# Reworking a minibinder against LexA, variant by variant

The target is the LexA repressor DNA-binding domain-containing protein from Pseudomonas, possibly one domain of a longer protein.

Target sequence: MNPSPSHNKQAETLAAIRDFIAENGYSPSVAELAARFKINENAVQGRLLTLLRNGKIARTPGISRSIRITDP

Starting minibinder: MSKDEVDNLIDDISAEIFAKAKKNGGKISAEEAIEIIEKIMEKYVKDEPLAKAVLSKMREAIENMTGPVAIASVVFDHLTKYLVN

Predicted structure:
């Protein structure tokens, strides 16, 4: 049902967040995610809302670099 | 629709709602939001009667809202509830 193809924006975004934290030791910013996917920050914010509502991440509104993986 | 397809649809809608609200000083009218939702749903949802019914429910739910995050959350809830198989 859910293969991991490139068209799955949620999986791509979650993997990018996970990889960034693994490599750097801190959360990516919205701007860094936007640059990685070559999309605007509003599109990143939409993906983050969906990840949040699906229980895949947590974040602190208004605080940069506050994304944490909570994927159950 | 699969959960992944519905999530992609939600993401496309949310991106446009947030972009529109940014141009409008942080707010979006229900009419503007419904126009965005309907346009994008036409690309994803082939069952036109289902699409119209779900759109009608969202129109009622957001009628007096102007907050883009709240509207996007209504979109998430309705599309997840009614479109995921």
């Amino acid at each position: 049902m859910n293969p991991s193809p490139s068209h799955n924006k949620q999986a791509e975004t979650l993997a990018a967040i996970r990889d960034f934290i693994a490599e750097n030791g801190y959360s990516p910013s919205v701007a860094e995610l936007a640059a990685r996917f070559k999309i605007n920050e509003n599109a990143v914010q939409g993906r983050l809302l969906t990840l949040l509502r699906n229980g895949k991440i947590a974040r602190t509104p208004g605080i940069s670099r506050s994304i944490r993986i909570t994927d159950p | 629709m699969s959960k992944d397809e519905v999530d992609n649809l939600i993401d496309d809608i949310s991106a446009e709602i947030f972009a529109k609200a940014k141009k409008n000083g942080g707010k979006i009218s229900a009419e503007e939001a419904i126009e965005i939702i309907e346009k994008i749903m036409e690309k994803y949802v082939k069952d036109e009667p289902l699409a119209k019914a779900v759109l009608s429910k969202m129109r009622e739910a957001i009628e007096n809202m102007t907050g883009p995050v709240a509207i996007a959350s209504v979109v998430f809830d309705h599309l997840t509830k009614y479109l995921v198989n």

Every structure and every binding outcome below is computed from predicted models; nothing here was measured in a lab.

1. Q: The first variant makes two changes in the binder's first helix, N8D and K22D. Both put an acidic side chain where there was none. What happens to predicted binding?

A: The pair is predicted to strengthen binding, and it becomes the best design so far. Before the change, the binder's N8 side chain hydrogen-bonds to the backbone of the target's H7 and packs against the target's K9. D8 still packs against K9, and its own backbone now hydrogen-bonds to that lysine. Position 22 sits only at the edge of the target's N42 before and after. A negative charge beside K9 probably helps, but the two changes came together, so neither can be given the credit.

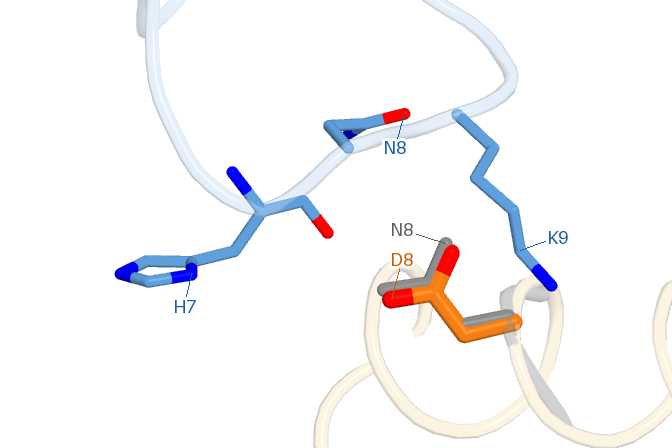
Close-up of N8D, with the old side chain in gray, the new one in orange and the target's H7, N8 and K9 in blue. Only one of the repeated predictions is pictured each time, with dashes for its possible hydrogen bonds; the discussion ignores those that don't recur across predictions.

2. Q: K3Q/D12Q replaces two charged residues of the first helix, one basic and one acidic, with neutral glutamines. Can the interface do without those charges?

A: This variant is predicted to weaken binding by a large margin, so N8D/K22D stays the best design so far. K3 had a hydrogen bond to the target's N54, and Q3 is left with only a glancing approach to it. D12 had a salt bridge with the target's K9, and Q12 makes no lasting contact at all. A neutral side chain cannot form a salt bridge, which is a likely part of the loss. The data cannot say which change costs more.

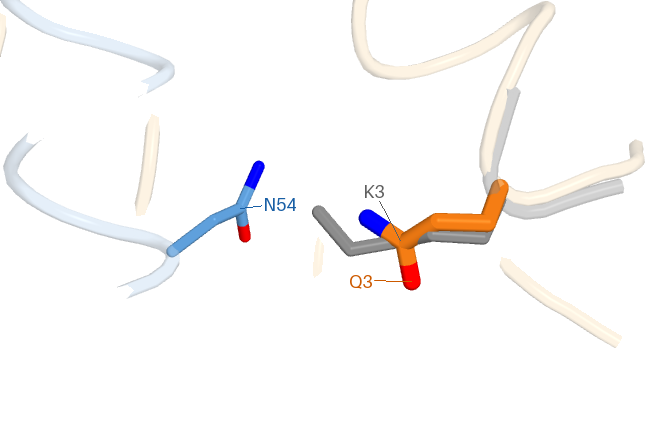
Close-up of K3Q beside the target's N54.

3. Q: D11N, also in the first helix, swaps an acid for its neutral amide, nearly the same in size and shape. Does the charge matter here?

A: Binding is predicted to weaken, plainly though not drastically, and the change is not kept. D11 packs against the target's K9 and R47 and hydrogen-bonds to its Q10 and T50. N11 keeps the packing on R47 and the bond to T50, but loses its contacts with K9 and Q10. With a lysine and an arginine close by, the lost negative charge is the likeliest reason.

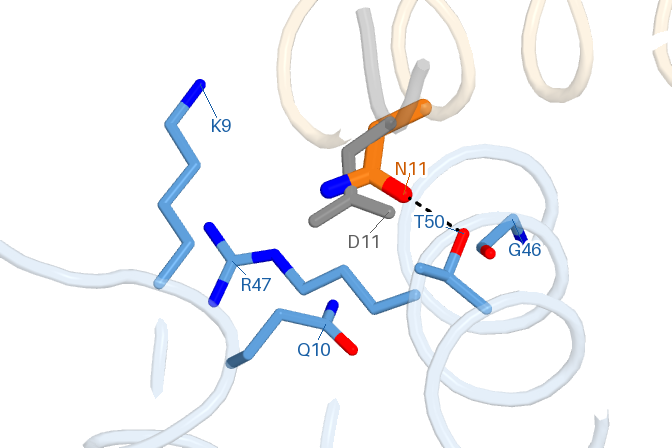
Close-up of D11N among the target's K9, Q10, G46, R47 and T50.

4. Q: D8K returns to position 8, where the best design so far has an aspartate, and reverses the charge. How does a lysine fare there?

A: It is predicted to weaken binding severely, and D8 stays. The aspartate packs against the target's K9, with a backbone hydrogen bond to the same residue. For the lysine variant, the model no longer settles on a trustworthy arrangement, so there are no new contacts to interpret. Two positive side chains facing each other would be expected to repel, which fits the result.

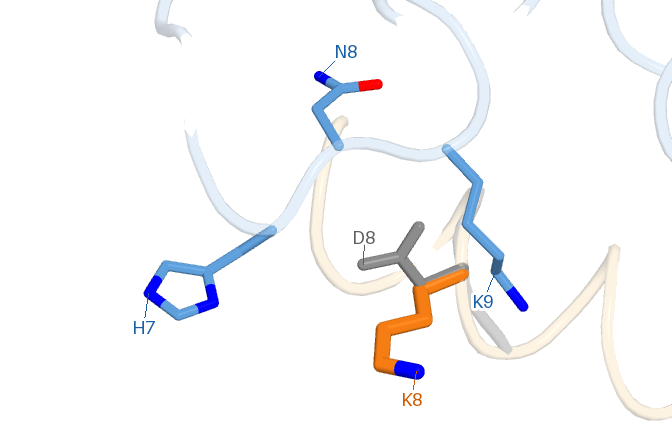
Close-up of D8K near the target's H7, N8 and K9, with the variant laid onto the earlier design's pose.

5. Q: D8E/F76L joins a change in the first helix to one in the fourth. The acid at position 8 grows longer but keeps its charge, while the phenylalanine at 76 becomes leucine. Are these mild substitutions tolerated?

A: Together they are predicted to weaken binding greatly, so the best design so far is unchanged. D8 had its contacts with the target's K9, and F76 packed across the target's T50, R53 and N54. With both changed, neither residue has a reliable predicted placement. Loss of the aromatic ring at 76 may contribute, but this variant cannot separate that from the longer acid at 8.

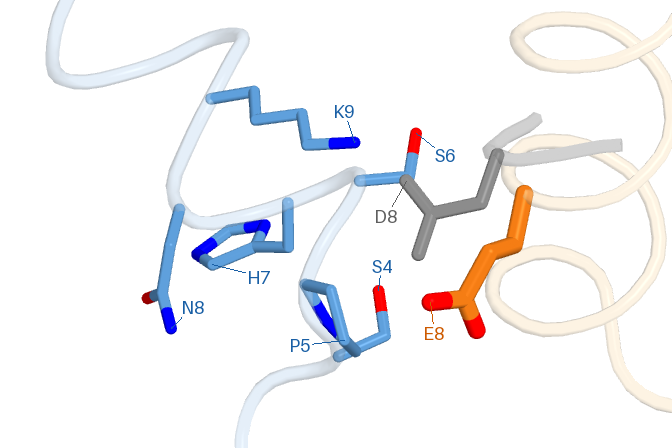
Close-up of D8E near the target's S4, P5, S6, H7, N8 and K9.

6. Q: F18W enlarges an aromatic side chain in the first helix. Does a bigger ring system do better?

A: No: the variant is predicted to weaken binding by a wide margin, and F18 remains. The phenylalanine packs against the target's N42, Q45 and G46. The tryptophan gets no dependable pose, so its real fit is unknown. Its extra bulk is the obvious suspect, since the aromatic character is unchanged.

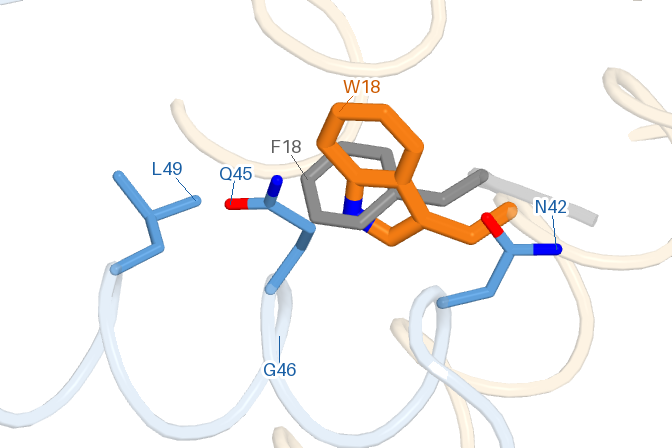
Close-up of F18W near the target's N42, Q45, G46 and L49.

7. Q: F76K, in the fourth helix, exchanges an aromatic ring for a long, positively charged chain. Can lysine take over this spot?

A: The exchange is predicted to weaken binding heavily, and it is dropped. F76 lies against the target's T50, R53 and N54, while the lysine variant yields no pose worth trusting. Lysine has no ring to offer and brings a positive charge close to the target's arginine, so a poor match is a reasonable inference.

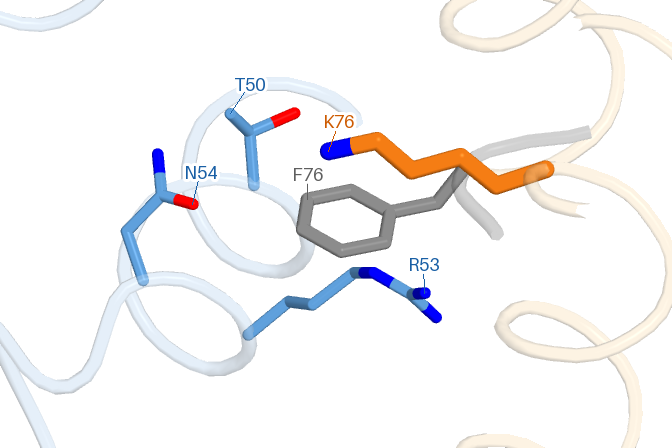
Close-up of F76K near the target's T50, R53 and N54.

8. Q: F76T/D77Y changes two neighbors in the fourth helix. A small polar residue replaces the phenylalanine, and an aromatic one replaces the aspartate. Does moving the ring along by one position work?

A: Predicted binding weakens by a large amount, and the best design so far holds its place. F76 had its packing on the target's T50, R53 and N54, and D77 had a salt bridge with R53. Neither replacement is placed with confidence. Tyrosine carries no negative charge to pair with R53, and threonine has no ring, so either loss could matter. The blame cannot be divided between them.

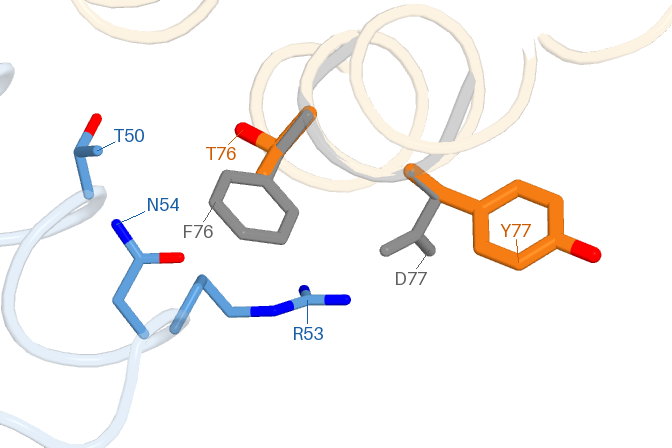
Close-up of F76T/D77Y near the target's T50, R53 and N54, with the variant laid onto the earlier design's pose.

9. Q: D7E, in the first helix, keeps the acid and lengthens the side chain slightly. Is the charge alone enough?

A: Apparently not, since the variant is predicted to weaken binding by a large margin and D7 is retained. Yet the aspartate and the glutamate show the same contacts: packing on the target's Q10 and T50, and a hydrogen bond to its N54. The one listed loss is elsewhere, where the binder's S14 no longer packs on the target's G46. The contacts do not really explain so large a drop. The longer side chain may fit less well.

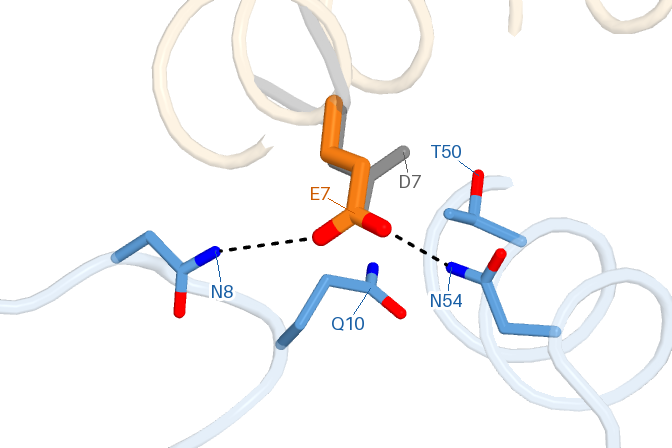
Close-up of D7E among the target's N8, Q10, T50 and N54.

10. Q: D7S tries the same position with a small, neutral side chain that can still hydrogen-bond. Is that sufficient?

A: Here too binding is predicted to weaken greatly, and the change is not carried forward. The aspartate's packing on the target's Q10 and T50 and its bond to N54 have no reliable counterpart, because the serine variant gives no clear pose. Serine is both shorter and uncharged, so it is a poor stand-in for an acid.

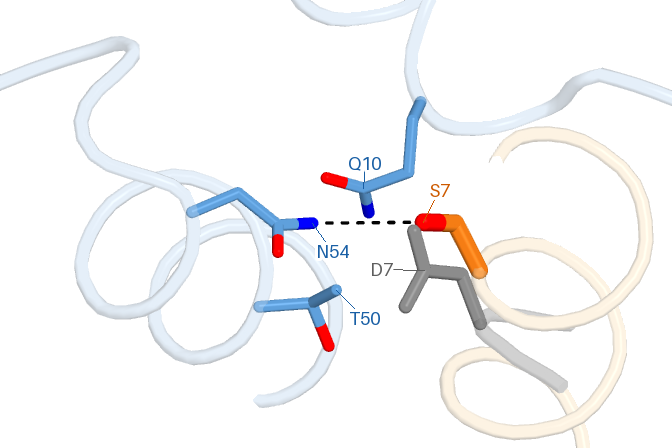
Close-up of D7S near the target's Q10, T50 and N54.

11. Q: S73N, in the fourth helix, replaces a small polar residue with a larger polar one. Does the added reach change anything?

A: The variant is predicted to strengthen binding and becomes the best design so far, now carrying N8D, K22D and S73N. Both the serine and the asparagine hydrogen-bond to the target's R53. The binder's S14 loses its packing on the target's G46, evidently without spoiling the result. Asparagine's larger polar group may suit the arginine better, though the contact list shows no clear gain.

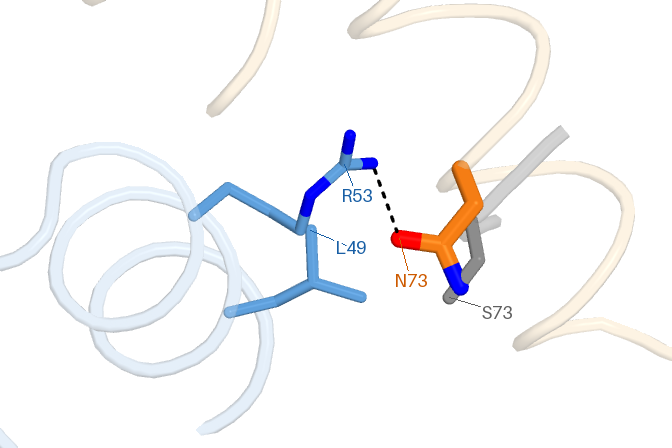
Close-up of S73N near the target's L49 and R53.

12. Q: I10V/F76L trims a greasy side chain in the first helix and puts leucine at position 76 again, this time without a change at position 8. How does it compare?

A: It is predicted to weaken binding by a large margin and is set aside. Position 10 stays at the fringe of the target's T50 whether it is isoleucine or valine. At 76, the phenylalanine's packing on T50, R53 and N54 shrinks to packing on R53 alone. Leucine is greasy but lacks the flat ring, which probably matters, although I10V was changed at the same time.

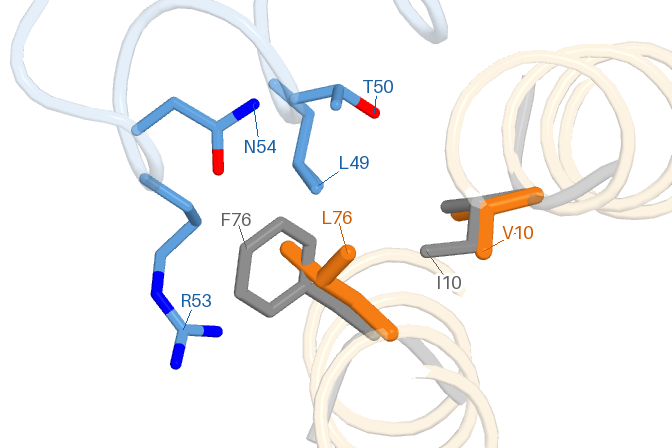
Close-up of F76L and I10V near the target's L49, T50, R53 and N54.

13. Q: N73F gives the fourth helix another aromatic residue in place of the new asparagine. Does more greasy surface help at this position?

A: The change is predicted to weaken binding greatly, and N73 stays. The asparagine's hydrogen bond to the target's R53 gives way to packing on the target's L49 and R53, and the binder's neighboring A72 gains packing on L49 as well. The added packing evidently does not make up for the change. Phenylalanine's side chain cannot hydrogen-bond to the arginine, which is the likely cost.

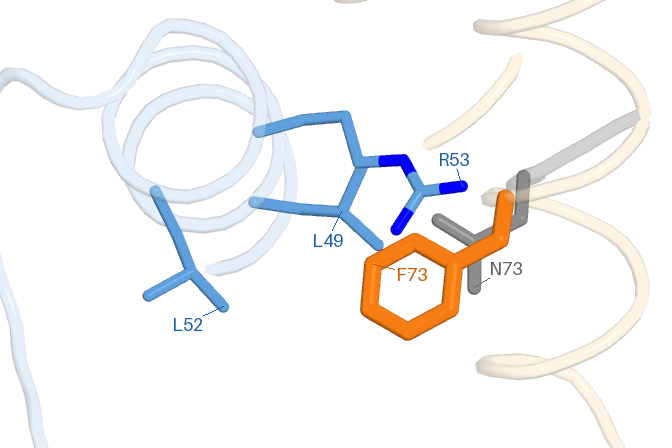
Close-up of N73F near the target's L49, L52 and R53.

14. Q: D22N/F76I neutralizes the acid at position 22 in the first helix and tests a branched, greasy residue at 76 in the fourth. Do the two work together?

A: Predicted binding is much weaker, so neither is kept. Position 22 hydrogen-bonds to the target's N42 as aspartate and as asparagine alike. At 76, the isoleucine packs on the target's L49 and R53 but gives up T50 and N54. F18 gains packing on L49 and N73 on R53, while D7 loses its packing on T50. The missing aromatic ring is a plausible cause, with the caveat that D22N came along.

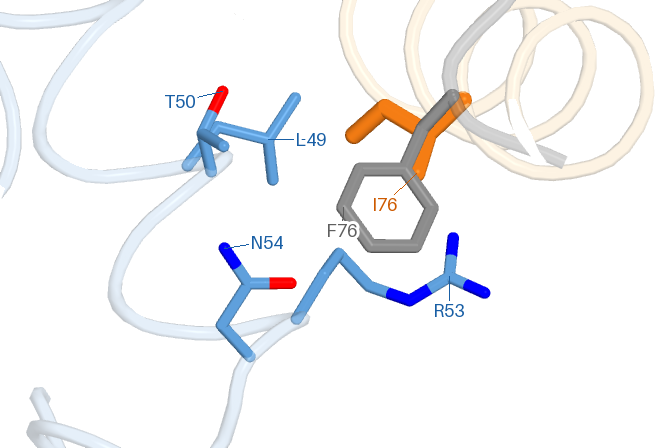
Close-up of F76I near the target's L49, T50, R53 and N54.

15. Q: Y44F, in the second helix, removes a single hydroxyl group and leaves the ring. Does the target notice?

A: Hardly: predicted binding is about the same, and the best design so far keeps its tyrosine. Y44 only skirts the target's K9, and F44 has no lasting contact. Elsewhere, the binder's D4 picks up a hydrogen bond to the target's N8. A residue this far out on the margin probably has little to lose.

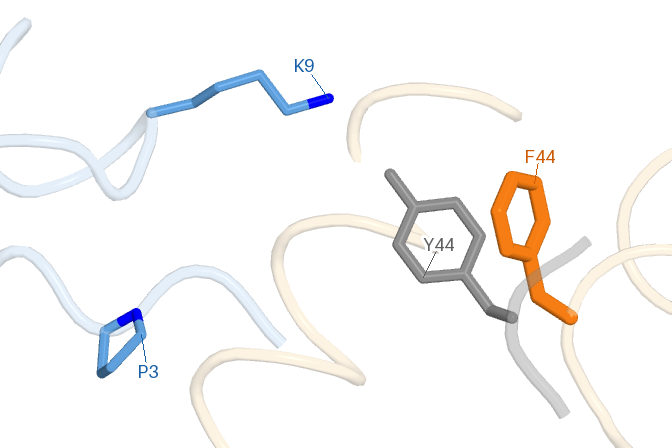
Close-up of Y44F near the target's P3 and K9.

16. Q: F18S goes the opposite way from the earlier tryptophan, putting a small polar residue at position 18 of the first helix. Can the interface accept it?

A: This variant is predicted to weaken binding severely, and F18 is kept. The phenylalanine's packing on the target's N42, Q45 and G46 has no confident replacement in the model. Serine is too small to cover the same surface, the likeliest explanation here.

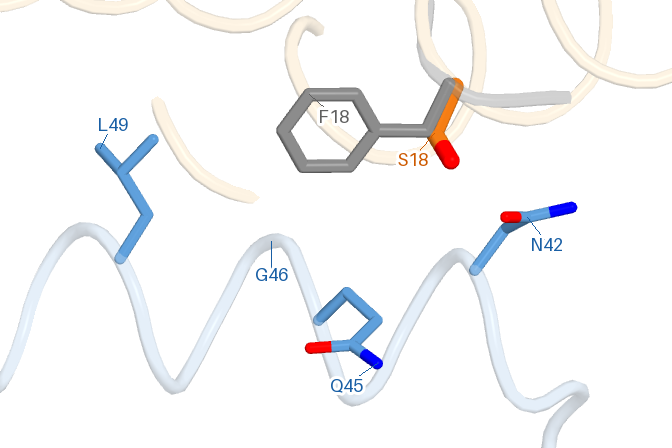
Close-up of F18S near the target's N42, Q45, G46 and L49, with the variant laid onto the earlier design's pose.

17. Q: A19G, next door in the first helix, strips the side chain down to nothing. Glycine usually makes helices less stable, so what does it do here?

A: It is predicted to strengthen binding, and the change joins the best design so far. Position 19 merely brushes the target's N42 before and after, while the binder's S14 regains its packing on the target's G46. These contacts do not account for the gain with any certainty. Less bulk close to N42 may be an advantage.

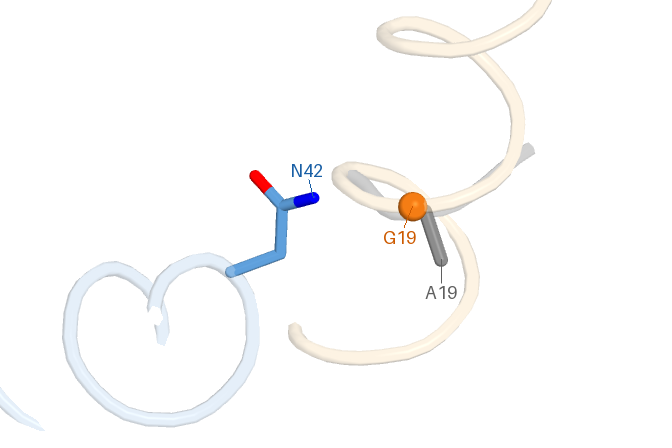
Close-up of A19G beside the target's N42.

18. Q: D4T, near the start of the first helix, replaces an acid with a neutral, branched polar residue. Is this acid needed?

A: The prediction shows no clear change, so D4 stays. The aspartate packs on the target's N8 and makes a backbone hydrogen bond to it; the threonine keeps the packing but not the bond. Because the target's N8 is uncharged, an acid may have little special advantage there.

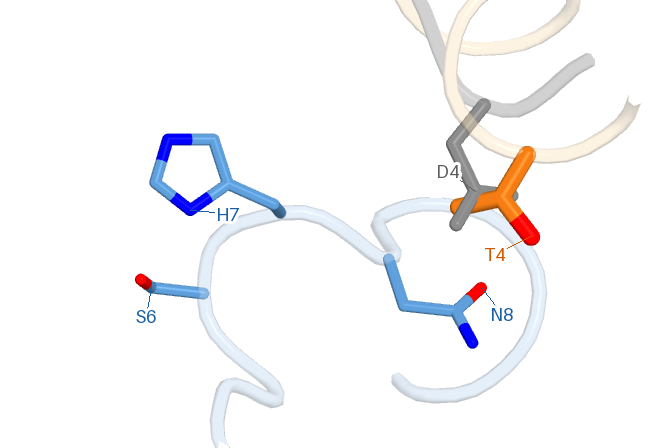
Close-up of D4T near the target's S6, H7 and N8.

The best design overall carries N8D, K22D, S73N and A19G, and its binding is predicted to be far stronger than the starting design's.

Final sequence: MSKDEVDDLIDDISAEIFGKADKNGGKISAEEAIEIIEKIMEKYVKDEPLAKAVLSKMREAIENMTGPVAIANVVFDHLTKYLVN

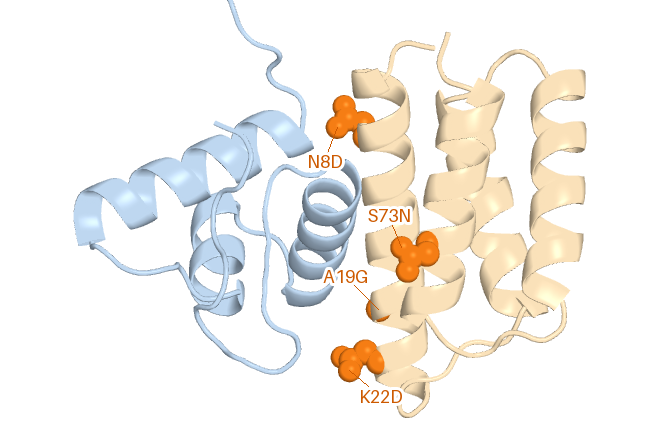
The whole final complex, target in pale blue and binder in pale orange, with the side chains that differ from the start shown as orange spheres.

What does this target want from a binder? The predictions favor an acidic face on the first helix, set against the target's K9, Q10, R47 and T50. Position 7 calls for aspartate specifically, since both glutamate and serine fare much worse. Position 8 suits aspartate and rejects lysine; glutamate there was tried only alongside F76L, so it remains open. Position 11 favors aspartate over its neutral amide. K3 and D12 look worth keeping, but they were only changed together.

Two aromatic anchors matter as well. Position 18 favors phenylalanine, with tryptophan and serine both far worse. Position 76 also favors phenylalanine: lysine fails there by itself, and leucine, isoleucine and threonine fail in company with other changes.

Facing the target's R53, position 73 favors a polar side chain, asparagine over serine, and not phenylalanine. D77 forms a salt bridge with the same arginine, though its value was never tested separately. Glycine is favored at position 19, while positions 4 and 44 tolerate the changes tried. The benefit of an acid at position 22 is unproven, as it never changed alone.

The things to avoid are positive charge facing K9, loss of the acids near K9 and R47, and replacement of either phenylalanine. Contact lists also need caution: D7E keeps its own contacts and is still predicted to bind far less well.